# Reshaping a minibinder's interface with a DUF2314 domain-containing protein

Target, a DUF2314 domain-containing protein from Weeksellaceae: MDRIQRGEEPIIFSLSEDDKEMNSAIELANKTLIDFDEALKFSENENFALKIRYDINNKLEHIWAVNIEKIDDDYFGIIDNLPNSVIDIKLTDKVKIEKDKISDWMFSKKGKLLGGFTIRVIRNRMSQLEKEKFDKEFILSID

Starting minibinder, 77 residues: MFELSKNMSDEEIYQAVRKRLRELFPSKDDDYIDEAAEYAFELISAMLRNDPDPEEQARFLKSFAITYFAELLFKKN

Structure prediction before any mutation:
Amino acid sequence: MDRIQRGEEPIIFSLSEDDKEMNSAIELANKTLIDFDEALKFSENENFALKIRYDINNKLEHIWAVNIEKIDDDYFGIIDNLPNSVIDIKLTDKVKIEKDKISDWMFSKKGKLLGGFTIRVIRNRMSQLEKEKFDKEFILSID
Amino acid sequence: MFELSKNMSDEEIYQAVRKRLRELFPSKDDDYIDEAAEYAFELISAMLRNDPDPEEQARFLKSFAITYFAELLFKKN
Repeated sequence: MDRIQRGEEPIIFSLSEDDKEMNSAIELANKTLIDFDEALKFSENENFALKIRYDINNKLEHIWAVNIEKIDDDYFGIIDNLPNSVIDIKLTDKVKIEKDKISDWMFSKKGKLLGGFTIRVIRNRMSQLEKEKFDKEFILSID
Repeated sequence: MFELSKNMSDEEIYQAVRKRLRELFPSKDDDYIDEAAEYAFELISAMLRNDPDPEEQARFLKSFAITYFAELLFKKN
């Protein structure tokens, strides 16, 4: 059973006014993107990822990209899941990530999650028991 | 140690990926590991054509799994 299932509604990510907490998290991610950029310079930081908004079939979907590189002002990464309708691009190579499509960022430092603002919104909506299960399985610590 | 080569069969690659995911996430149910391994296998097979070093393969798989499982718990799609 999926706790966030609501019939035909978008399940997790929406840019509608219905989810003000998620929109605030996206805004915070965009405002703090420079922290992500600075973190890329340090070898102790790991697991860099950017969350990308796609408009597919009149629904907003968001998909993480990993193995992030920044070349000049451009971001590149490997999309970890795409709907079949867009799979005809070269998934084996890094794809360019448009800044205005970024909806979250994250990295880890010494096993701790930095960023992940949209992840934190969803986690905060969990019951205490669900949070404990999530935290046990999410191998990064969340403060 | 997680290490892949271009000479491995598809089945060998899949099993190595699945084994590594189980090691990284020992508490996850098998269904979640199996599904993640199917997605990661597709992407890692593509990466192997470019002959990435073992550390790049390991970094990708870990980062993939972290973001995949983080979204899966509250996503329907």

The site on the target spanned strands bearing Trp64, Val66, Ile78 and Thr92, loops bearing Asn47, Asp80 and Ile139, and helices bearing Ile119, Ile122 and Phe134. The binder met it mainly through helix 3. Nothing was measured experimentally; all structures and outcomes were computational predictions.

## 1. Arginine in place of Glu56

This substitution was predicted to render the binder far less potent at binding than the parent sequence. Glu56, in helix 3, had only grazed target Asn67, and the variant could not be placed reliably. Charge reversal may have mattered, but that faint contact did not explain the loss.

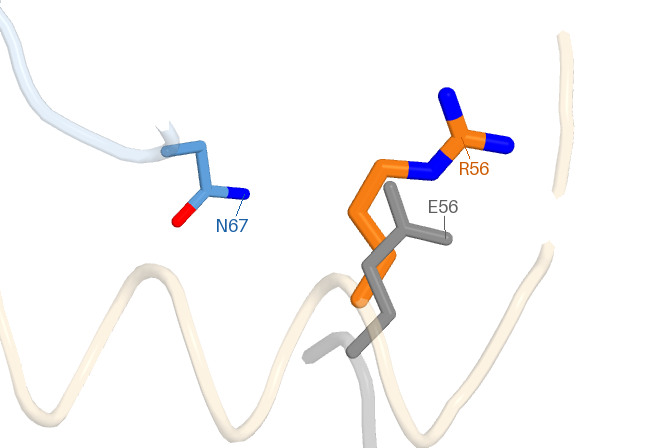
Arginine (orange) in place of Glu56 (gray), overlaid on the parent pose beside target Asn67 (blue). These views use one predicted model apiece and draw its polar contacts as dashes; some don't hold up in repeat predictions, and the text doesn't count them.

## 2. Glutamate in place of Asn77

This change left predicted affinity about as it was and was not kept. Neither residue at the binder's C-terminus touched the target steadily.

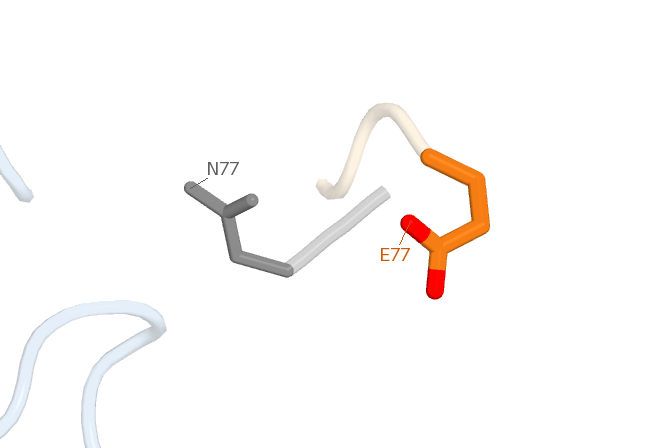
Glutamate in place of Asn77, with the parent overlaid on the new pose and no target residue nearby.

## 3. Phenylalanine in place of Leu73

The thing to know here is that phenylalanine strengthened the modelled interaction and was carried forward. Leu73, late in helix 3, had rested against target Phe134. The ring also reached target Met126, Lys133 and Glu137 as the pose shifted, probably because its broader face could cover both nonpolar side chains and the carbon stems of charged ones.

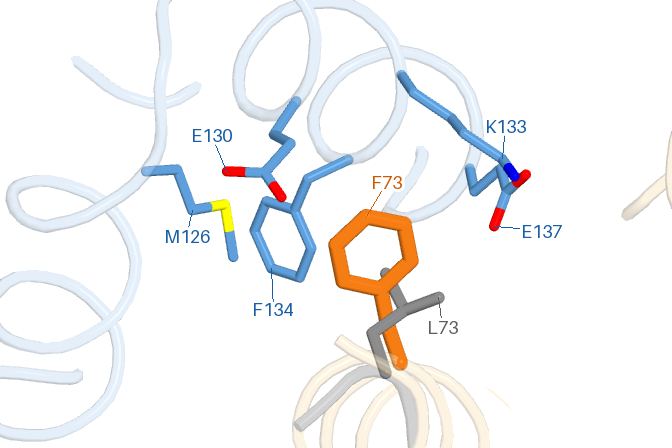
Phenylalanine in place of Leu73, with target Met126, Lys133, Phe134 and Glu137.

## 4. Arginine in place of Leu43, valine in place of Lys62

The predicted interaction lost much of its strength against the parent sequence. Leu43 in helix 2 had brushed target Ile79 and Asp80, while Lys62 in helix 3 had leaned on target Asn47. No dependable pose emerged, and neither substitution could be blamed alone.

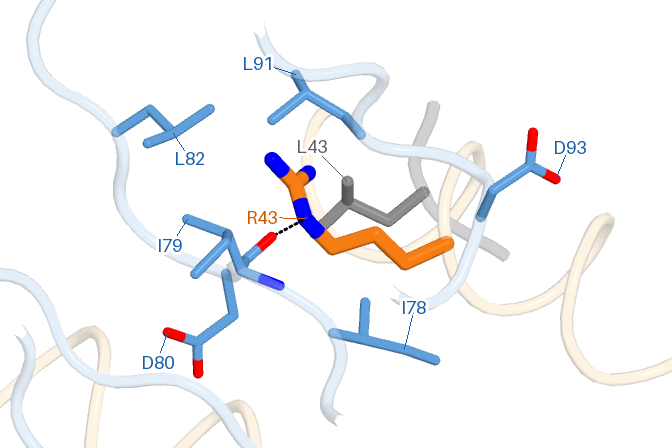
Arginine in place of Leu43, with target Ile79, Asp80 and Leu91.

## 5. Aspartate in place of Glu38, methionine in place of Phe60

With this pair on the binder, computed affinity decreased sharply. Position 38 in helix 2 had no stable contact either way. In helix 3, Met60 retained target Val66 and Asn67 but lost Ile78, suggesting that a flexible chain covered this patch less well than a ring.

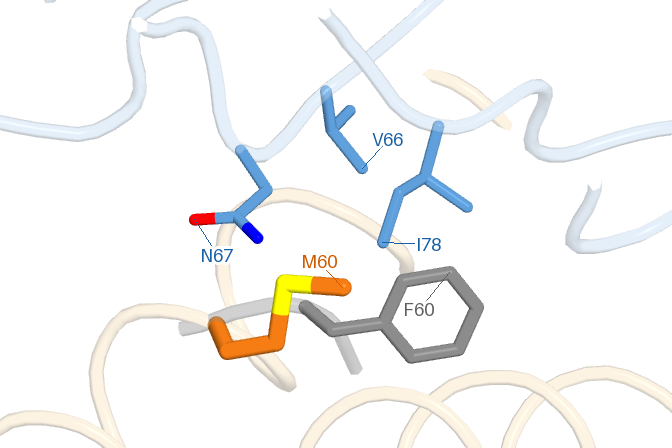
Methionine in place of Phe60, with target Val66, Asn67 and Ile78.

## 6. Tyrosine in place of Phe41, methionine in place of Glu42

Where these helix 2 substitutions were made, predicted affinity was roughly preserved, and the parent sequence stayed. Neither original residue had engaged the target steadily. Tyr41 did not either, and Met42 only skimmed target Thr92.

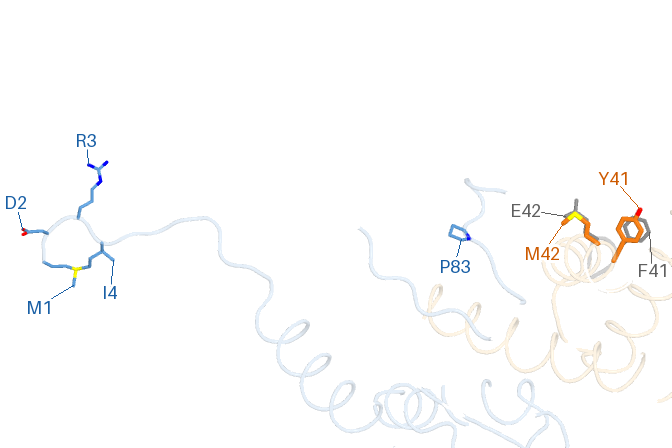
Tyrosine in place of Phe41 and methionine in place of Glu42, with target Met1 through Ile4 and Pro83.

## 7. Isoleucine in place of Ala40, arginine in place of Glu56, asparagine in place of Tyr68, arginine in place of Phe73

These substitutions were expected to make binding far less potent, and gave no trustworthy pose. Ala40 had lacked steady contacts, and Tyr68 had just touched target Asp80. Losing the Phe73 ring beside target Met126 and Phe134 plausibly hurt, although Arg56 had already been damaging by itself.

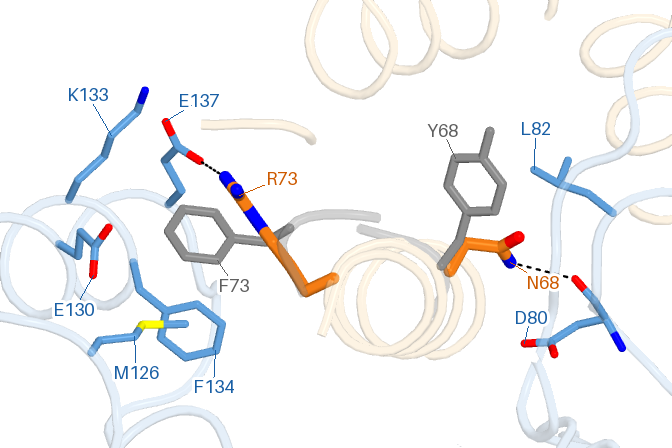
Arginine in place of Phe73 and asparagine in place of Tyr68, with target Asp80, Met126 and Phe134.

## 8. Leucine in place of Phe2, glutamate in place of Tyr39, leucine in place of Ala46, isoleucine in place of Thr67

This set greatly weakened predicted affinity and left the pose unresolved. Tyr39 in helix 2 had lain against target Leu82 and Pro83, hydrogen bonding to the Leu82 backbone. Thr67 in helix 3 had contacted target Trp64 and hydrogen bonded to Asp80, whereas binder Phe2 and Ala46 had made little or no contact. Glutamate near that acidic loop may have been costly, but its effect was not isolated.

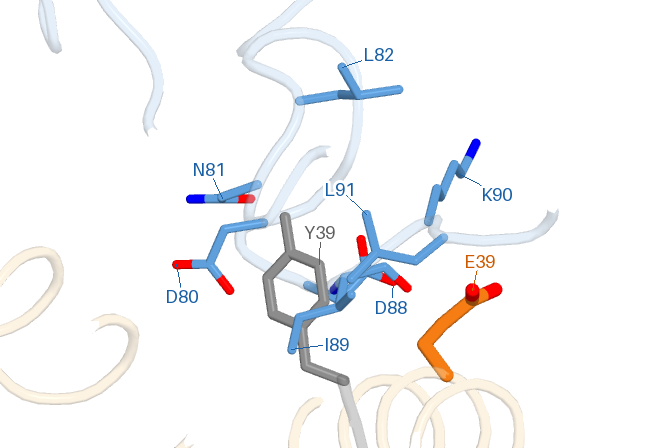
Glutamate in place of Tyr39, with target Asp80, Leu82 and Asp88.

## 9. Tyrosine in place of Pro52, phenylalanine in place of Tyr68

This pair strengthened the predicted interaction, and both entered the parent sequence. Pro52, in a loop, had made no lasting contact, but tyrosine reached target Ile78 and hydrogen bonded to the Thr92 backbone. Position 68 in helix 3 gave up its light touch on target Asp80. The pose shifted, bringing binder Met47 against target Thr92. Tyrosine's ring and hydroxyl offered a plausible explanation, though neither substitution was tried alone.

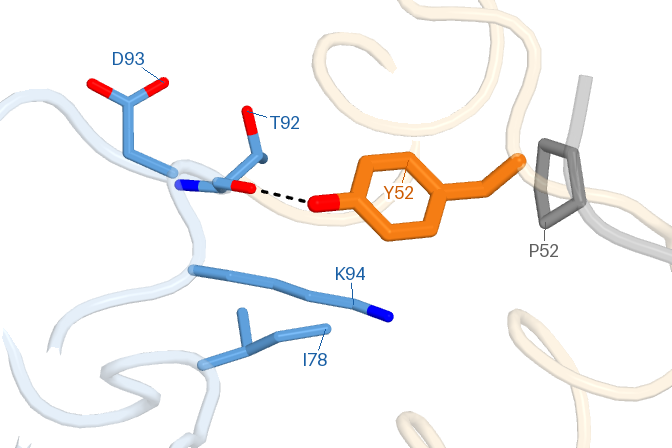
Tyrosine in place of Pro52, with target Ile78, Thr92, Asp93 and Lys94.

## 10. Serine in place of Phe64

This variant's modelled interaction lost a great deal of strength, and no reliable pose remained. Phe64 had only grazed target Asp80, so direct contacts explained little. The ring may have supported the packing of helix 3 in this parent sequence.

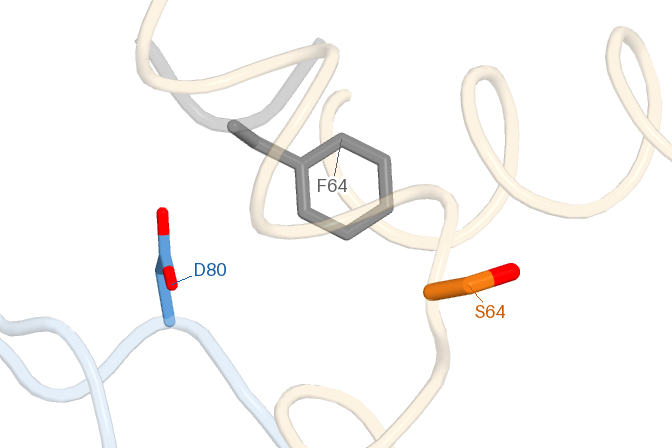
Serine in place of Phe64, overlaid on the parent pose beside target Asp80.

## 11. Glutamate in place of Tyr52, tyrosine in place of Phe60

With these on the binder, predicted affinity fell steeply and placement became uncertain. Both original rings had covered target Ile78, with binder Phe60 also meeting target Val66 and Asp80. Replacing one ring with a charge and adding a hydroxyl to the other may have made this face too polar.

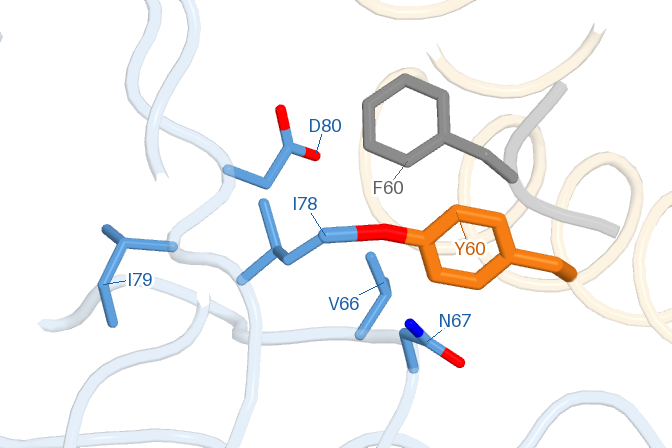
Tyrosine in place of Phe60, with target Val66, Ile78 and Asp80.

## 12. Aspartate in place of Tyr39

Where aspartate was introduced, computed affinity dropped a long way, with no convincing pose. Tyr39 had rested on target Leu82. A short carboxylate probably could not replace that packing and may have been repelled by target Asp80.

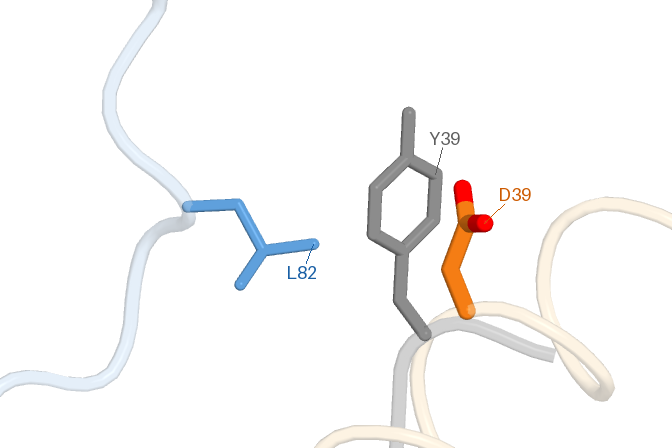
Aspartate in place of Tyr39, overlaid on the parent pose beside target Leu82.

## 13. Phenylalanine in place of Tyr39, methionine in place of Glu56

This pair was predicted to render the binder less potent at binding. In a shifted pose, position 39 moved from target Leu82 to Asn81, and position 56 lost its backbone hydrogen bond to target Asn67. Binder Tyr52 also came off target Ile78. Methionine has the same backbone as glutamate, so the lost bond probably reflected repositioning.

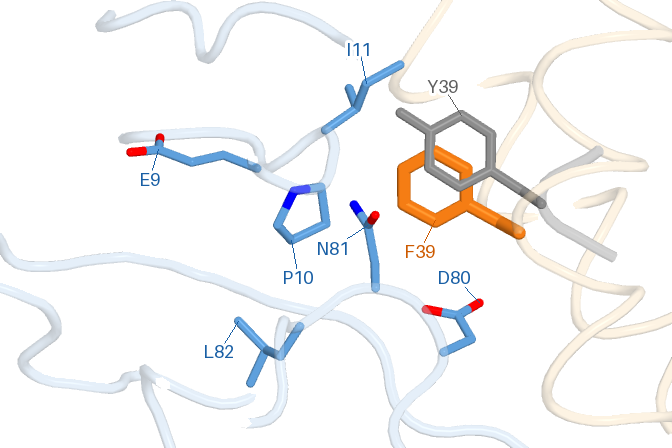
Phenylalanine in place of Tyr39, with target Asp80, Asn81 and Leu82.

## 14. Arginine in place of Leu43, serine in place of Phe64, isoleucine in place of Thr67, valine in place of Ala70

This combination improved predicted affinity, and all four substitutions were kept. Leu43 had lain against target Leu91. Arginine retained that contact, reached target Thr92, and formed both a salt bridge with Asp80 and a hydrogen bond to its backbone. Binder Ser64 and Tyr39 now hydrogen bonded to that aspartate too.

Ile67 gave up threonine's hydrogen bond but extended its packing from target Trp64 to Val66, Asp80 and Met106. Binder Val70 kept target Ile119 and added Phe138.

Arg43, Ser64 and Ile67 had each appeared in much poorer variants. Together they may have divided the work, with new donors satisfying the target's carboxylate while isoleucine covered the nonpolar surface beside it.

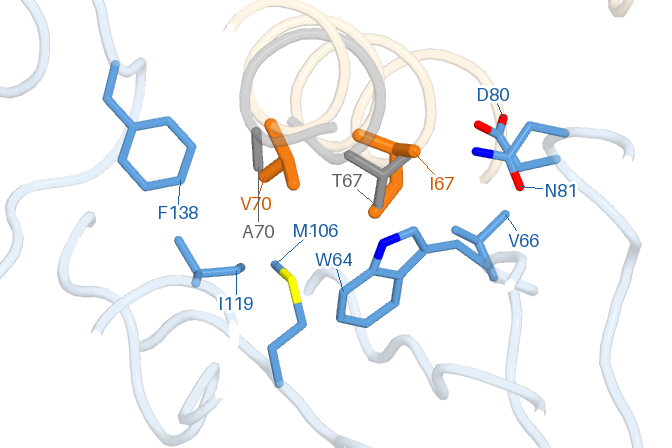
Isoleucine in place of Thr67 and valine in place of Ala70, with target Trp64, Asp80, Met106, Ile119 and Phe138.

## 15. Asparagine in place of both Ser27 and Lys28

These loop substitutions left the predicted interaction essentially alone and were not adopted. Position 27 still had no steady contact, and Asn28 hydrogen bonded to the target's Glu137 backbone just as lysine had.

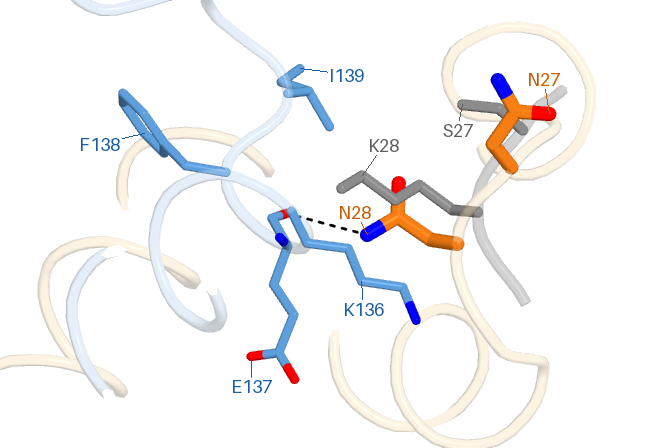
Asparagine in place of Ser27 and Lys28, with target Lys136 through Ile139.

## 16. Valine in place of Phe25, lysine in place of Arg59, phenylalanine in place of Ile67, leucine in place of Phe73

The computed interaction lost much of its strength against the parent sequence. Loop residue Val25 still met target Ile139, and position 59 in helix 3 still grazed target Asn67. Binder Phe67 exchanged target Asp80 for Ala49, while binder Tyr39 and Arg43 lost their packing on that aspartate, hinting at crowding. Binder Leu73 gained target Ile122 but lost Met126 and Glu137, which may have added to the cost.

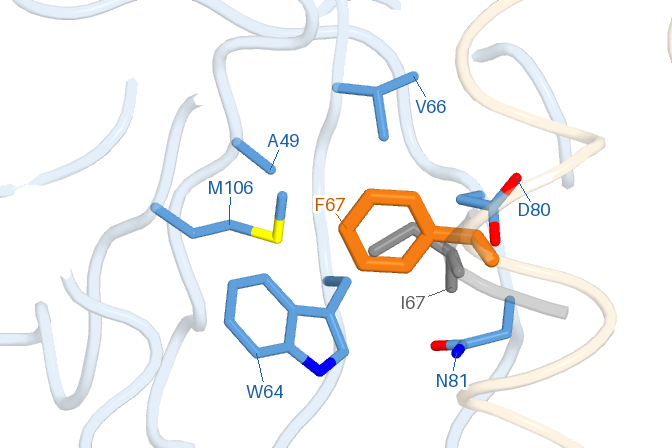
Phenylalanine in place of Ile67, with target Ala49, Trp64, Val66, Asp80 and Met106.

## 17. Serine in place of Met47, asparagine in place of Ile67

With this pair, predicted affinity decreased greatly and no credible pose was found. Met47 in helix 2 had covered target Thr92, and Ile67 the patch around target Trp64. The polar replacements probably sacrificed that hydrophobic packing.

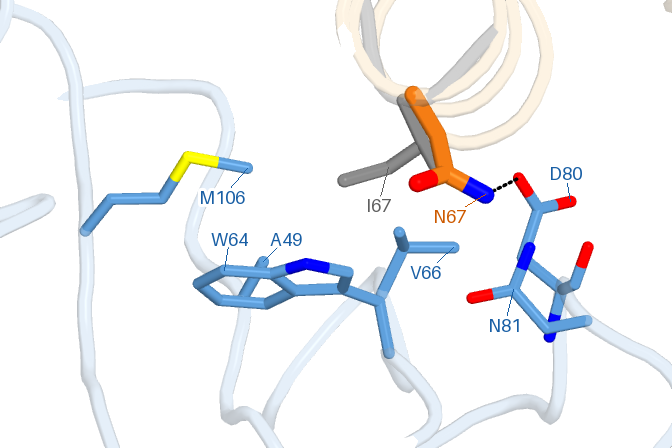
Asparagine in place of Ile67, with target Trp64, Val66, Asp80 and Met106.

## The resulting design and the target's preferences

Variant 14 was the best overall, with far better predicted binding than the start. It combined Arg43, Tyr52, Ser64, Ile67, Phe68, Val70 and Phe73.

Final sequence: MFELSKNMSDEEIYQAVRKRLRELFPSKDDDYIDEAAEYAFERISAMLRNDYDPEEQARFLKSSAIIFFVELFFKKN

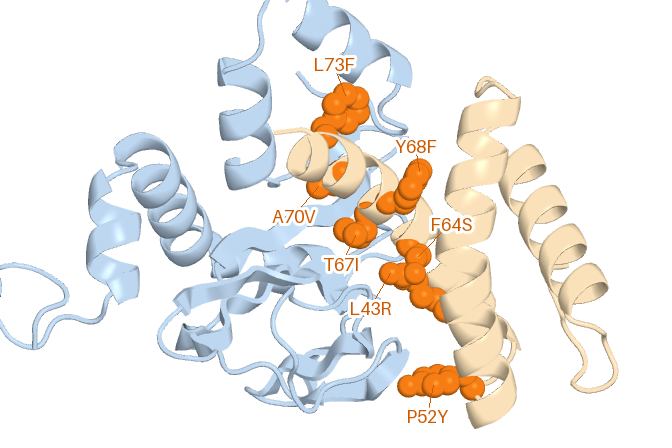
The final complex, with the target pale blue, the binder pale orange and substituted side chains as orange spheres.

The predictions favored a hydrophobic face on helix 3: Phe60 over target Val66 and Ile78, Ile66 against the target's Phe138 loop, branched aliphatic residues at 67 and 70, and phenylalanines at 73 and 74 against the target's helices. A loop tyrosine at 52 extended that face. Around target Asp80, they favored hydrogen bond donors, with binder Tyr39, Arg43 and Ser64 acting as a group alongside Ile67.

They disfavored an acid at binder position 39, arginine at 56, and serine at 64 by itself. Variants that replaced Phe60 or Phe73, or put phenylalanine or asparagine at 67, also fared badly, though always alongside other changes. The substitutions tried at 27, 28, 41, 42 and 77 made little predicted difference.